# Side-chain replacements in a minibinder against dynein light chain

The target is dynein light chain from Protostomia.

Target sequence: MIRDCDMSEEMQKEAVQQAERAVELHTVEKDIAQYIKKQFDKKYSPPWHCIVGQNFGSYVTHESNHFIYFYVGNLAILLFKTG

Starting binder sequence: SEEFKEKLTEDVRKEILDMMNEVLEEEGEEPLEFDELEFDEEALENPPQYASEDDDGSIKYGFPFKANGYLFIIIIEEETMEIELFYRKLVENQ

Structure prediction before any mutation:
């Protein structure tokens, strides 16, 4: 489920696909985050940052370019670029 | 974890606050008071995990925090309690 997005439709689909694949391959949130970050670093201009957790606290956002916040199951995923 | 919560001392929280306020003041925004930097207890018990650049075995946690028109992302290395801060301006309309 995509909560907030400031990315192209292609990048949004990629983020969801890589997150779903990451969850299939890994159970540790650090490994899930690292899988997604590394895929985005390869495909798009780095650096990308990814945070995965079950509870980010109270957080509502509308973001600028290269930022997406979404869920895969009960996992919250924040993926963004700096630079 | 309980070990991380114990290491997130008042001194560490002041360091985080000072880093955030340096950004806010540089951007012309009002600084935060110490009591405005609150970490969610459930998040402290099971902190969100951050993907580090290197697979060096370090554990880093990431805490998003919205304040004064900015999203801060506070990265804390569990072993050292070293802090890295990312931030971006939010669209203010609500």
């Amino acid at each position: 489920m995509i909560r907030d997005c400031d990315m192209s439709e292609e990048m949004q689909k990629e983020a969801v696909q890589q997150a779903e694949r990451a969850v299939e391959l890994h159970t540790v949130e650090k490994d899930i985050a690292q899988y997604i970050k590394k895929q985005f670093d390869k495909k798009y201009s780095p650096p990308w940052h990814c945070i995965v957790g079950q509870n980010f606290g109270s957080y509502v956002t509308h973001e600028s370019n290269h930022f997406i916040y979404f869920y895969v199951g009960n996992l919250a995923i924040l993926l963004f670029k700096t630079g | 974890s309980e070990e991380f919560k114990e290491k997130l001392t008042e001194d560490v929280r002041k360091e985080i606050l000072d880093m955030m306020n340096e950004v806010l003041e540089e951007e012309g925004e009002e600084p935060l008071e110490f009591d405005e930097l609150e970490f969610d207890e459930e998040a402290l018990e099971n902190p969100p995990q951050y993907a580090s650049e290197d697979d060096d075995g370090s554990i880093k946690y990431g805490f998003p925090f919205k304040a004064n028109g900015y999203l801060f992302i506070i990265i804390i290395e569990e072993e050292t309690m070293e802090i890295e801060l990312f931030y971006r301006k939010l669209v203010e309309n609500q």

Every structure and every effect on binding described here is computed, not measured.

## 1. Binder position 48

Changing proline 48 to leucine gives a predicted loss against the template, the best design so far, which here is the starting binder. Pro48 rests against target Phe56, whereas leucine lies along target Ile51, Val52 and Gly53. Binder Gln49 loses its hydrogen bond to the target Lys30 backbone, and binder Pro64 leaves Phe56. Proline's rigid ring may hold this loop in shape.

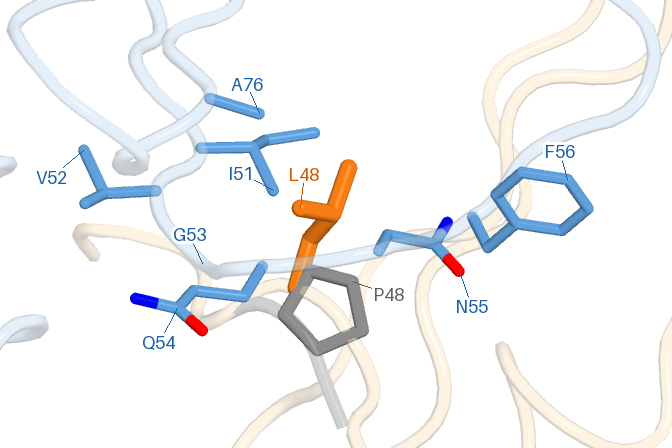
Proline 48 to leucine near target Ile51, Val52, Gly53 and Phe56, with the old side chain gray, the new one orange and target residues blue. Throughout, dashed lines are the polar contacts of just the one model drawn; a bond that most other predictions lack is treated as absent in the text.

## 2. Binder position 50

Tyrosine 50 to lysine is predicted to diminish binding. Both residues hydrogen-bond to target His49 and lie against His49 and Ile51, so the contacts alone do not explain the result. A flat ring may cover this strand surface better than a flexible, charged chain.

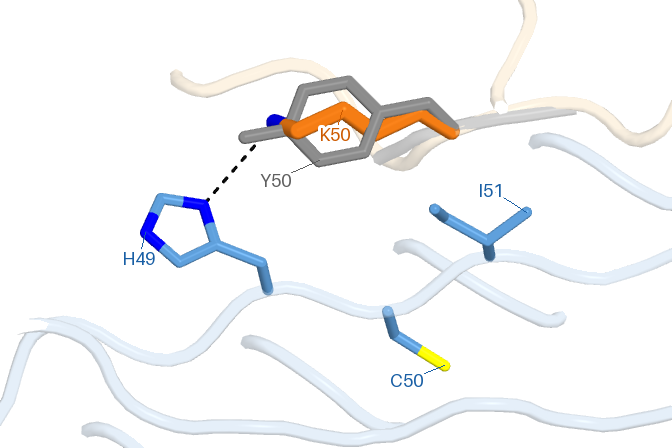
Tyrosine 50 to lysine, with target His49, Cys50 and Ile51.

## 3. Binder position 51

Alanine 51 to leucine brings a large predicted loss. Alanine nestles against Ala33, Gln34 and Lys37 of a target helix while forming a backbone hydrogen bond with target Cys50. With leucine, the complex cannot be modelled reliably, probably because the space admits little more than a methyl group.

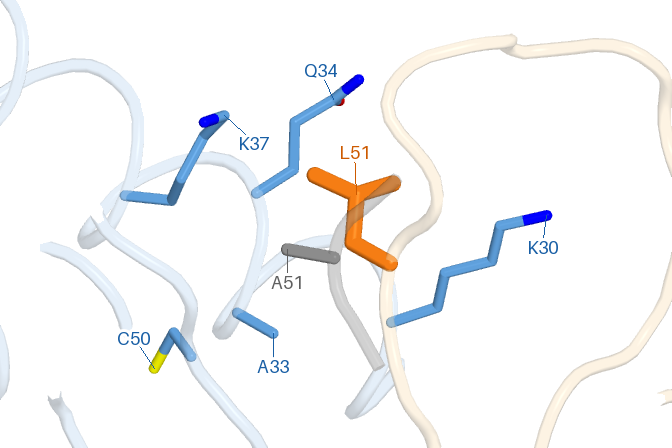
Alanine 51 to leucine, with target Ala33, Gln34, Lys37 and Cys50.

## 4. Binder positions 48 and 49

This variant combines proline 48 to leucine with glutamine 49 to tyrosine, for a predicted loss. Leu48 reaches target Phe56 this time, though binder Pro64 again leaves it. Tyr49 keeps the backbone pairing with target Val52 but lacks glutamine's contact with target Glu29 and its hydrogen bond to the Lys30 backbone. Leu48 is unfavorable alone, so tyrosine's own effect is unclear.

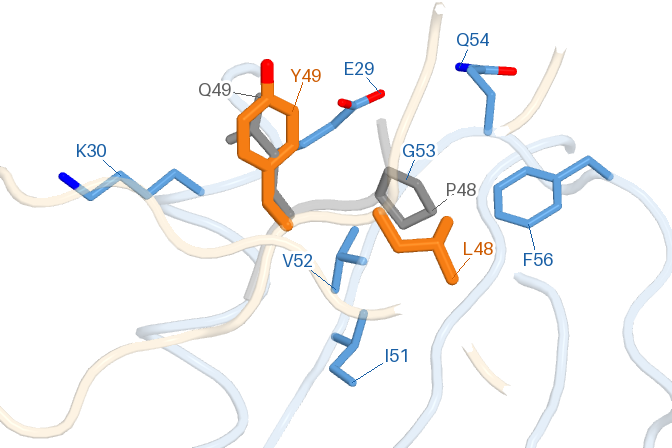
Proline 48 to leucine and glutamine 49 to tyrosine, with target Glu29, Lys30, Val52 and Phe56.

## 5. Binder position 66

Lysine 66 to glutamine is predicted to boost binding. Lysine only grazes target Val60, while glutamine settles against target Thr61, and binder Arg88 gains contact with target His66. A neutral amide may be easier to tuck against this loop than a positive charge. The variant becomes the template.

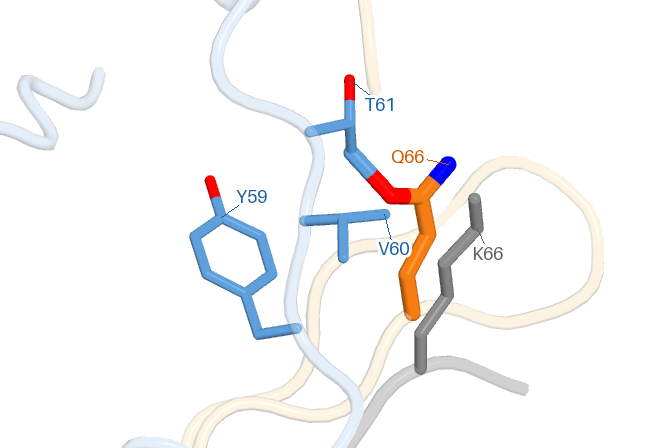
Lysine 66 to glutamine, with target Tyr59, Val60 and Thr61.

## 6. Binder position 48

Proline 48 to lysine is predicted to diminish binding sharply. Proline sits against target Phe56, but the lysine variant yields no dependable placement on the target. Like leucine, lysine presumably loosens the loop, and it also brings charge to a largely nonpolar spot.

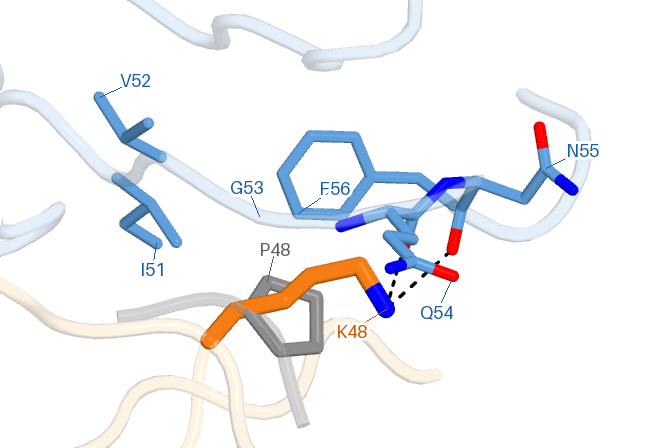
Proline 48 to lysine, with target Ile51, Val52, Gly53 and Phe56.

## 7. Binder positions 58 and 88

Together, serine 58 to threonine and arginine 88 to phenylalanine give a predicted gain. Thr58 retains serine's backbone hydrogen bond to target Lys30. Phe88 gives up arginine's hydrogen bond to the target Lys81 backbone, stays against target His66 and adds target Phe80. Aromatic packing is a plausible reason, but this variant cannot separate the two replacements. Both enter the template.

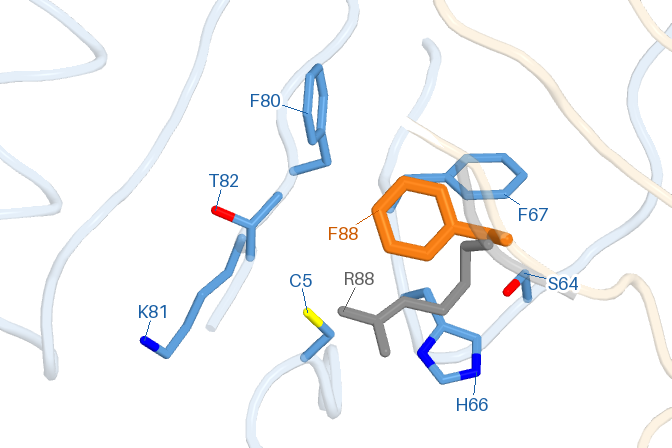
Arginine 88 to phenylalanine, with target His66, Phe67, Phe80 and Lys81.

## 8. Binder position 71

A predicted gain follows from leucine 71 to valine. Leucine contacts target Phe67, and valine contacts both Phe67 and Val60. Binder Gln66 trades a hydrogen bond to target His62 for packing against Tyr59 and Thr61. Binder Lys89 gains a backbone hydrogen bond to target His66, although binder Leu90 leaves Phe67. The shorter side chain may let the surfaces settle closer, and Val71 joins the template.

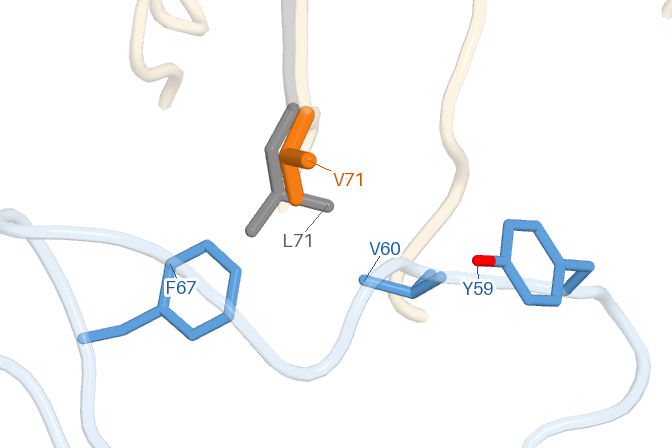
Leucine 71 to valine, with target Tyr59, Val60 and Phe67.

## 9. Binder position 71

Valine 71 to tyrosine produces a large predicted loss. Tyrosine keeps target Phe67 but loses Val60. Farther away, binder Asp40 and Ala43 let go of target Asn55, and Asp40 also leaves Gly57. The bulky ring probably shifts how the binder sits.

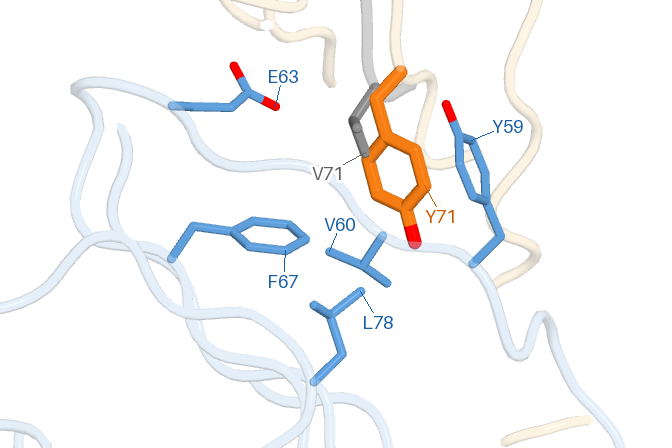
Valine 71 to tyrosine, with target Tyr59, Val60, Glu63 and Phe67.

## 10. Binder position 88

Phenylalanine 88 to glutamine is predicted to diminish binding. Packing against target His66 and Phe80 gives way to a hydrogen bond with target Ser64. Binder Val71 and Leu90 pick up target His62, while Asp40 and Ala43 lose target Asn55. The new polar bond seems a poor exchange for aromatic contact.

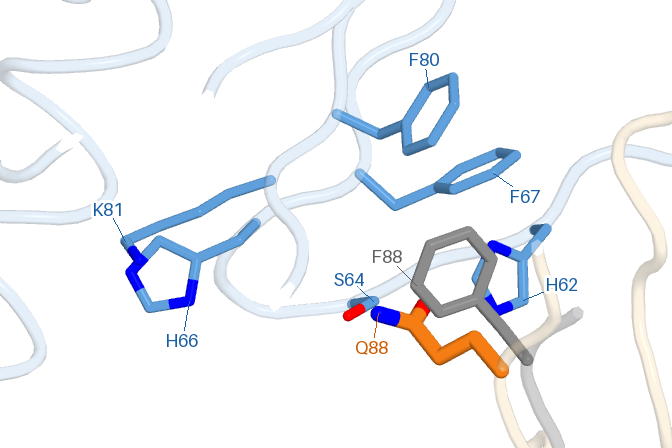
Phenylalanine 88 to glutamine, with target Ser64, His66 and Phe80.

## 11. Binder positions 58 and 65

Pairing threonine 58 to arginine with phenylalanine 65 to asparagine leads to a predicted loss. Arg58 lacks the backbone hydrogen bond to target Lys30, whose charge might repel it. Phe65 only brushes target Ser58 and Val60, and Asn65 only Ser58, but neighboring binder Pro64 loses its backbone hydrogen bond to Ser58. Either replacement could be responsible.

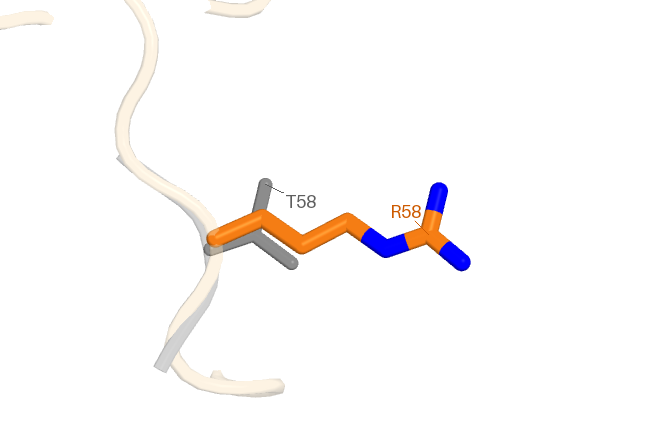
Threonine 58 to arginine, with no target residue near enough to draw.

## 12. Binder position 66

With glutamine 66 to alanine, the predicted loss is large. Glutamine spans target Tyr59, Val60 and Thr61 and hydrogen-bonds to the Thr61 backbone. Alanine hardly reaches Val60, and binder Val71 loses that residue too. Since lysine also trails glutamine, this site appears to want both length and a neutral hydrogen-bonding tip.

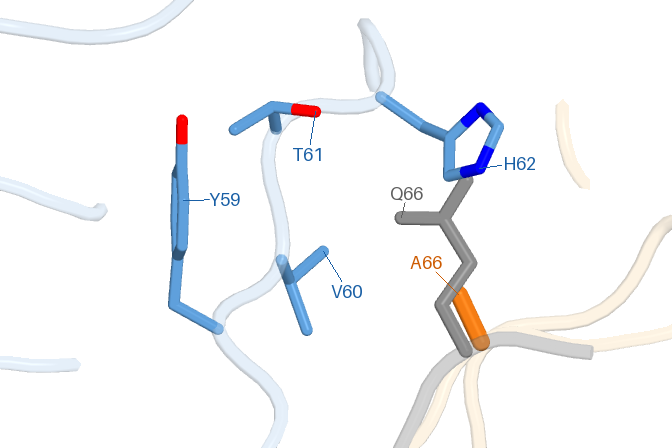
Glutamine 66 to alanine, with target Tyr59, Val60, Thr61 and His62.

## 13. Binder position 40

Aspartate 40 to tyrosine is predicted to diminish binding. Tyrosine keeps contact with target Gly57 and adds Ser58, but forfeits aspartate's hydrogen bond to target Asn55. Binder Gln66 also slips off target Tyr59 and Thr61. A short hydrogen-bond acceptor may suit this loop better than a large ring.

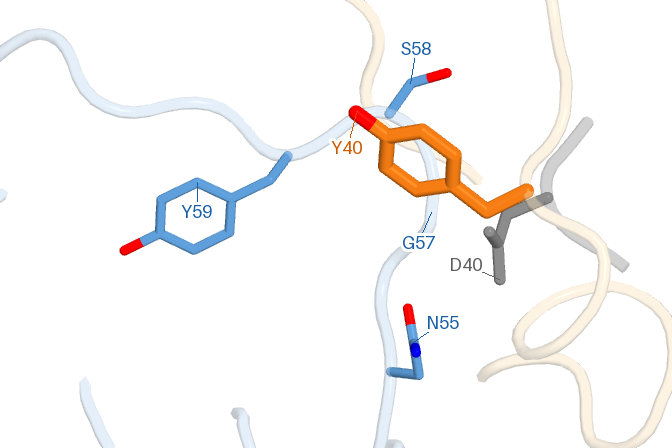
Aspartate 40 to tyrosine, with target Asn55, Gly57 and Ser58.

## 14. Binder position 88

The variant with phenylalanine 88 to leucine shows a predicted loss. Leucine keeps target His66 and reaches Ile2 and Phe67, but misses Phe80, while binder Gln66 loses target Val60 and Thr61. Glutamine at 88 also misses Phe80, which suggests that reaching this ring matters more than being hydrophobic alone.

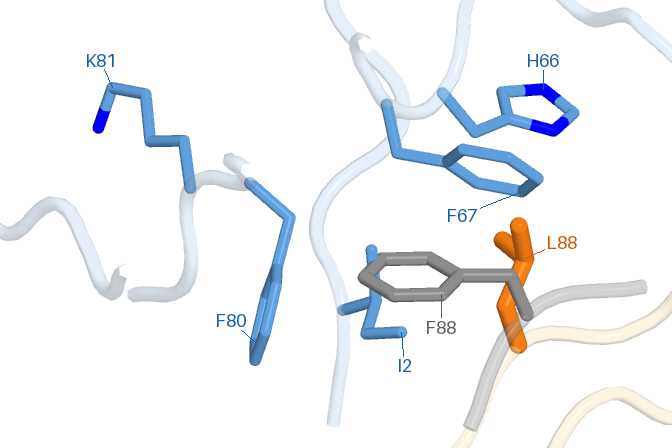
Phenylalanine 88 to leucine, with target Ile2, His66, Phe67 and Phe80.

## 15. Binder position 71

Valine 71 to glycine carries a predicted loss. Glycine abandons target Val60 and Phe67 and merely skims Tyr59. Binder Pro64 and Leu90 gain contact with Tyr59, but Asp40 and Ala43 lose target Asn55. With leucine and tyrosine also behind valine, this site seems to need a small nonpolar filling.

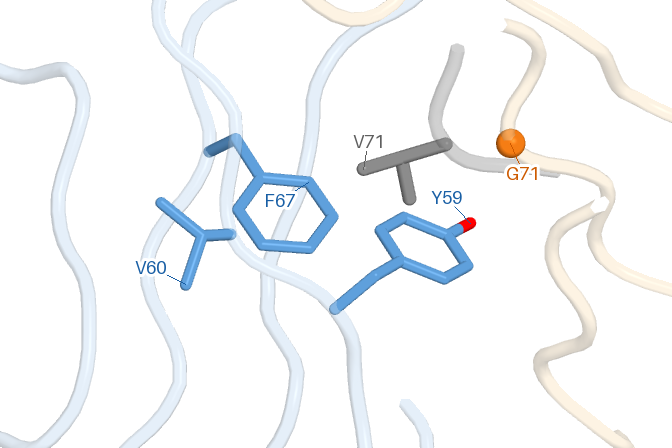
Valine 71 to glycine, with target Tyr59, Val60 and Phe67.

## 16. Binder position 64

Proline 64 to leucine is predicted to diminish binding. Leucine keeps target Phe56 and Leu78 and adds Val60, but the backbone hydrogen bond to target Ser58 disappears. So does the one between binder Lys89 and target His66. Backbone geometry may count for more here than extra nonpolar contact.

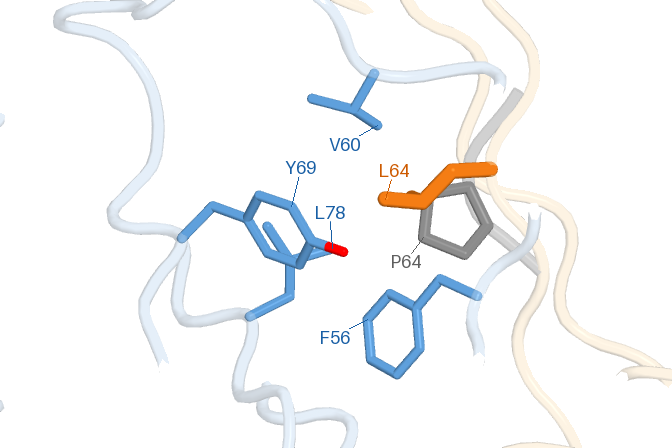
Proline 64 to leucine, with target Phe56, Val60 and Leu78.

## 17. Binder position 54

Aspartate 54 to asparagine results in a predicted loss. Both have only marginal contact with target Gln34, so local contacts offer no explanation. Elsewhere, binder Pro64 loses its backbone hydrogen bond to target Ser58, and binder Gln66 and Val71 leave target Val60, hinting at an indirect effect.

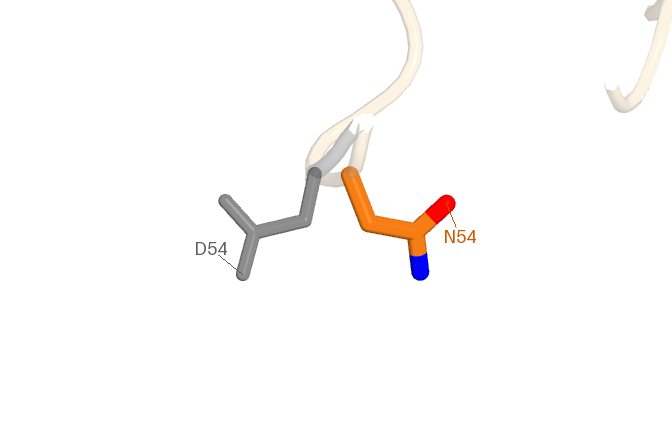
Aspartate 54 to asparagine, with no target residue close enough to show.

## The best design

Variant 8 is the best overall, with a confidently modelled interface and a large predicted gain over the start. It carries serine 58 to threonine, lysine 66 to glutamine, leucine 71 to valine and arginine 88 to phenylalanine.

Final binder sequence: SEEFKEKLTEDVRKEILDMMNEVLEEEGEEPLEFDELEFDEEALENPPQYASEDDDGTIKYGFPFQANGYVFIIIIEEETMEIELFYFKLVENQ

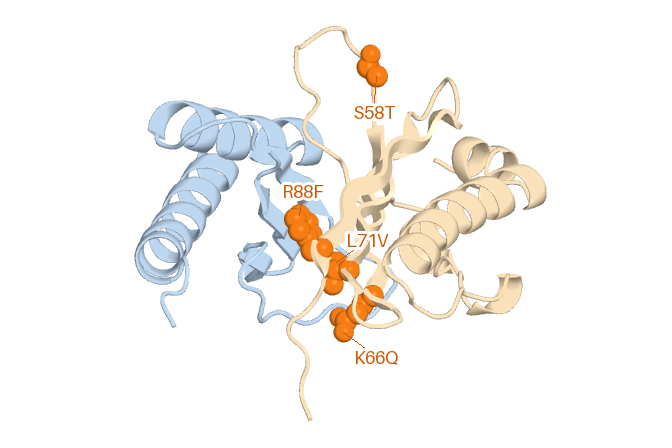
The whole final complex, with the target pale blue, the binder pale orange and side chains that differ from the start as orange spheres.

## What this target wants

The predictions favor a binder loop that pairs with the target's strand, through backbone hydrogen bonds from Gln49 to target Val52 and from Ala51 to target Cys50. This loop does best with a rigid proline at 48, an aromatic tyrosine at 50 and a small alanine at 51.

On the binder's strands, they favor proline at 64 against target Phe56 and Leu78, glutamine at 66 along target Tyr59 to Thr61, compact valine at 71 against target Val60 and Phe67, and phenylalanine at 88 against target His66 and Phe80. Aspartate is preferred at 40, where it bonds to target Asn55, and, for unclear reasons, at 54. Binder Ile73 and Phe86 also contact target Phe80, and binder Glu53 forms a salt bridge with target Lys37, but these positions are untested.

Above all, the predictions argue against bulk at binder positions 51 and 71, lysine at 48, and shortening Gln66 to alanine.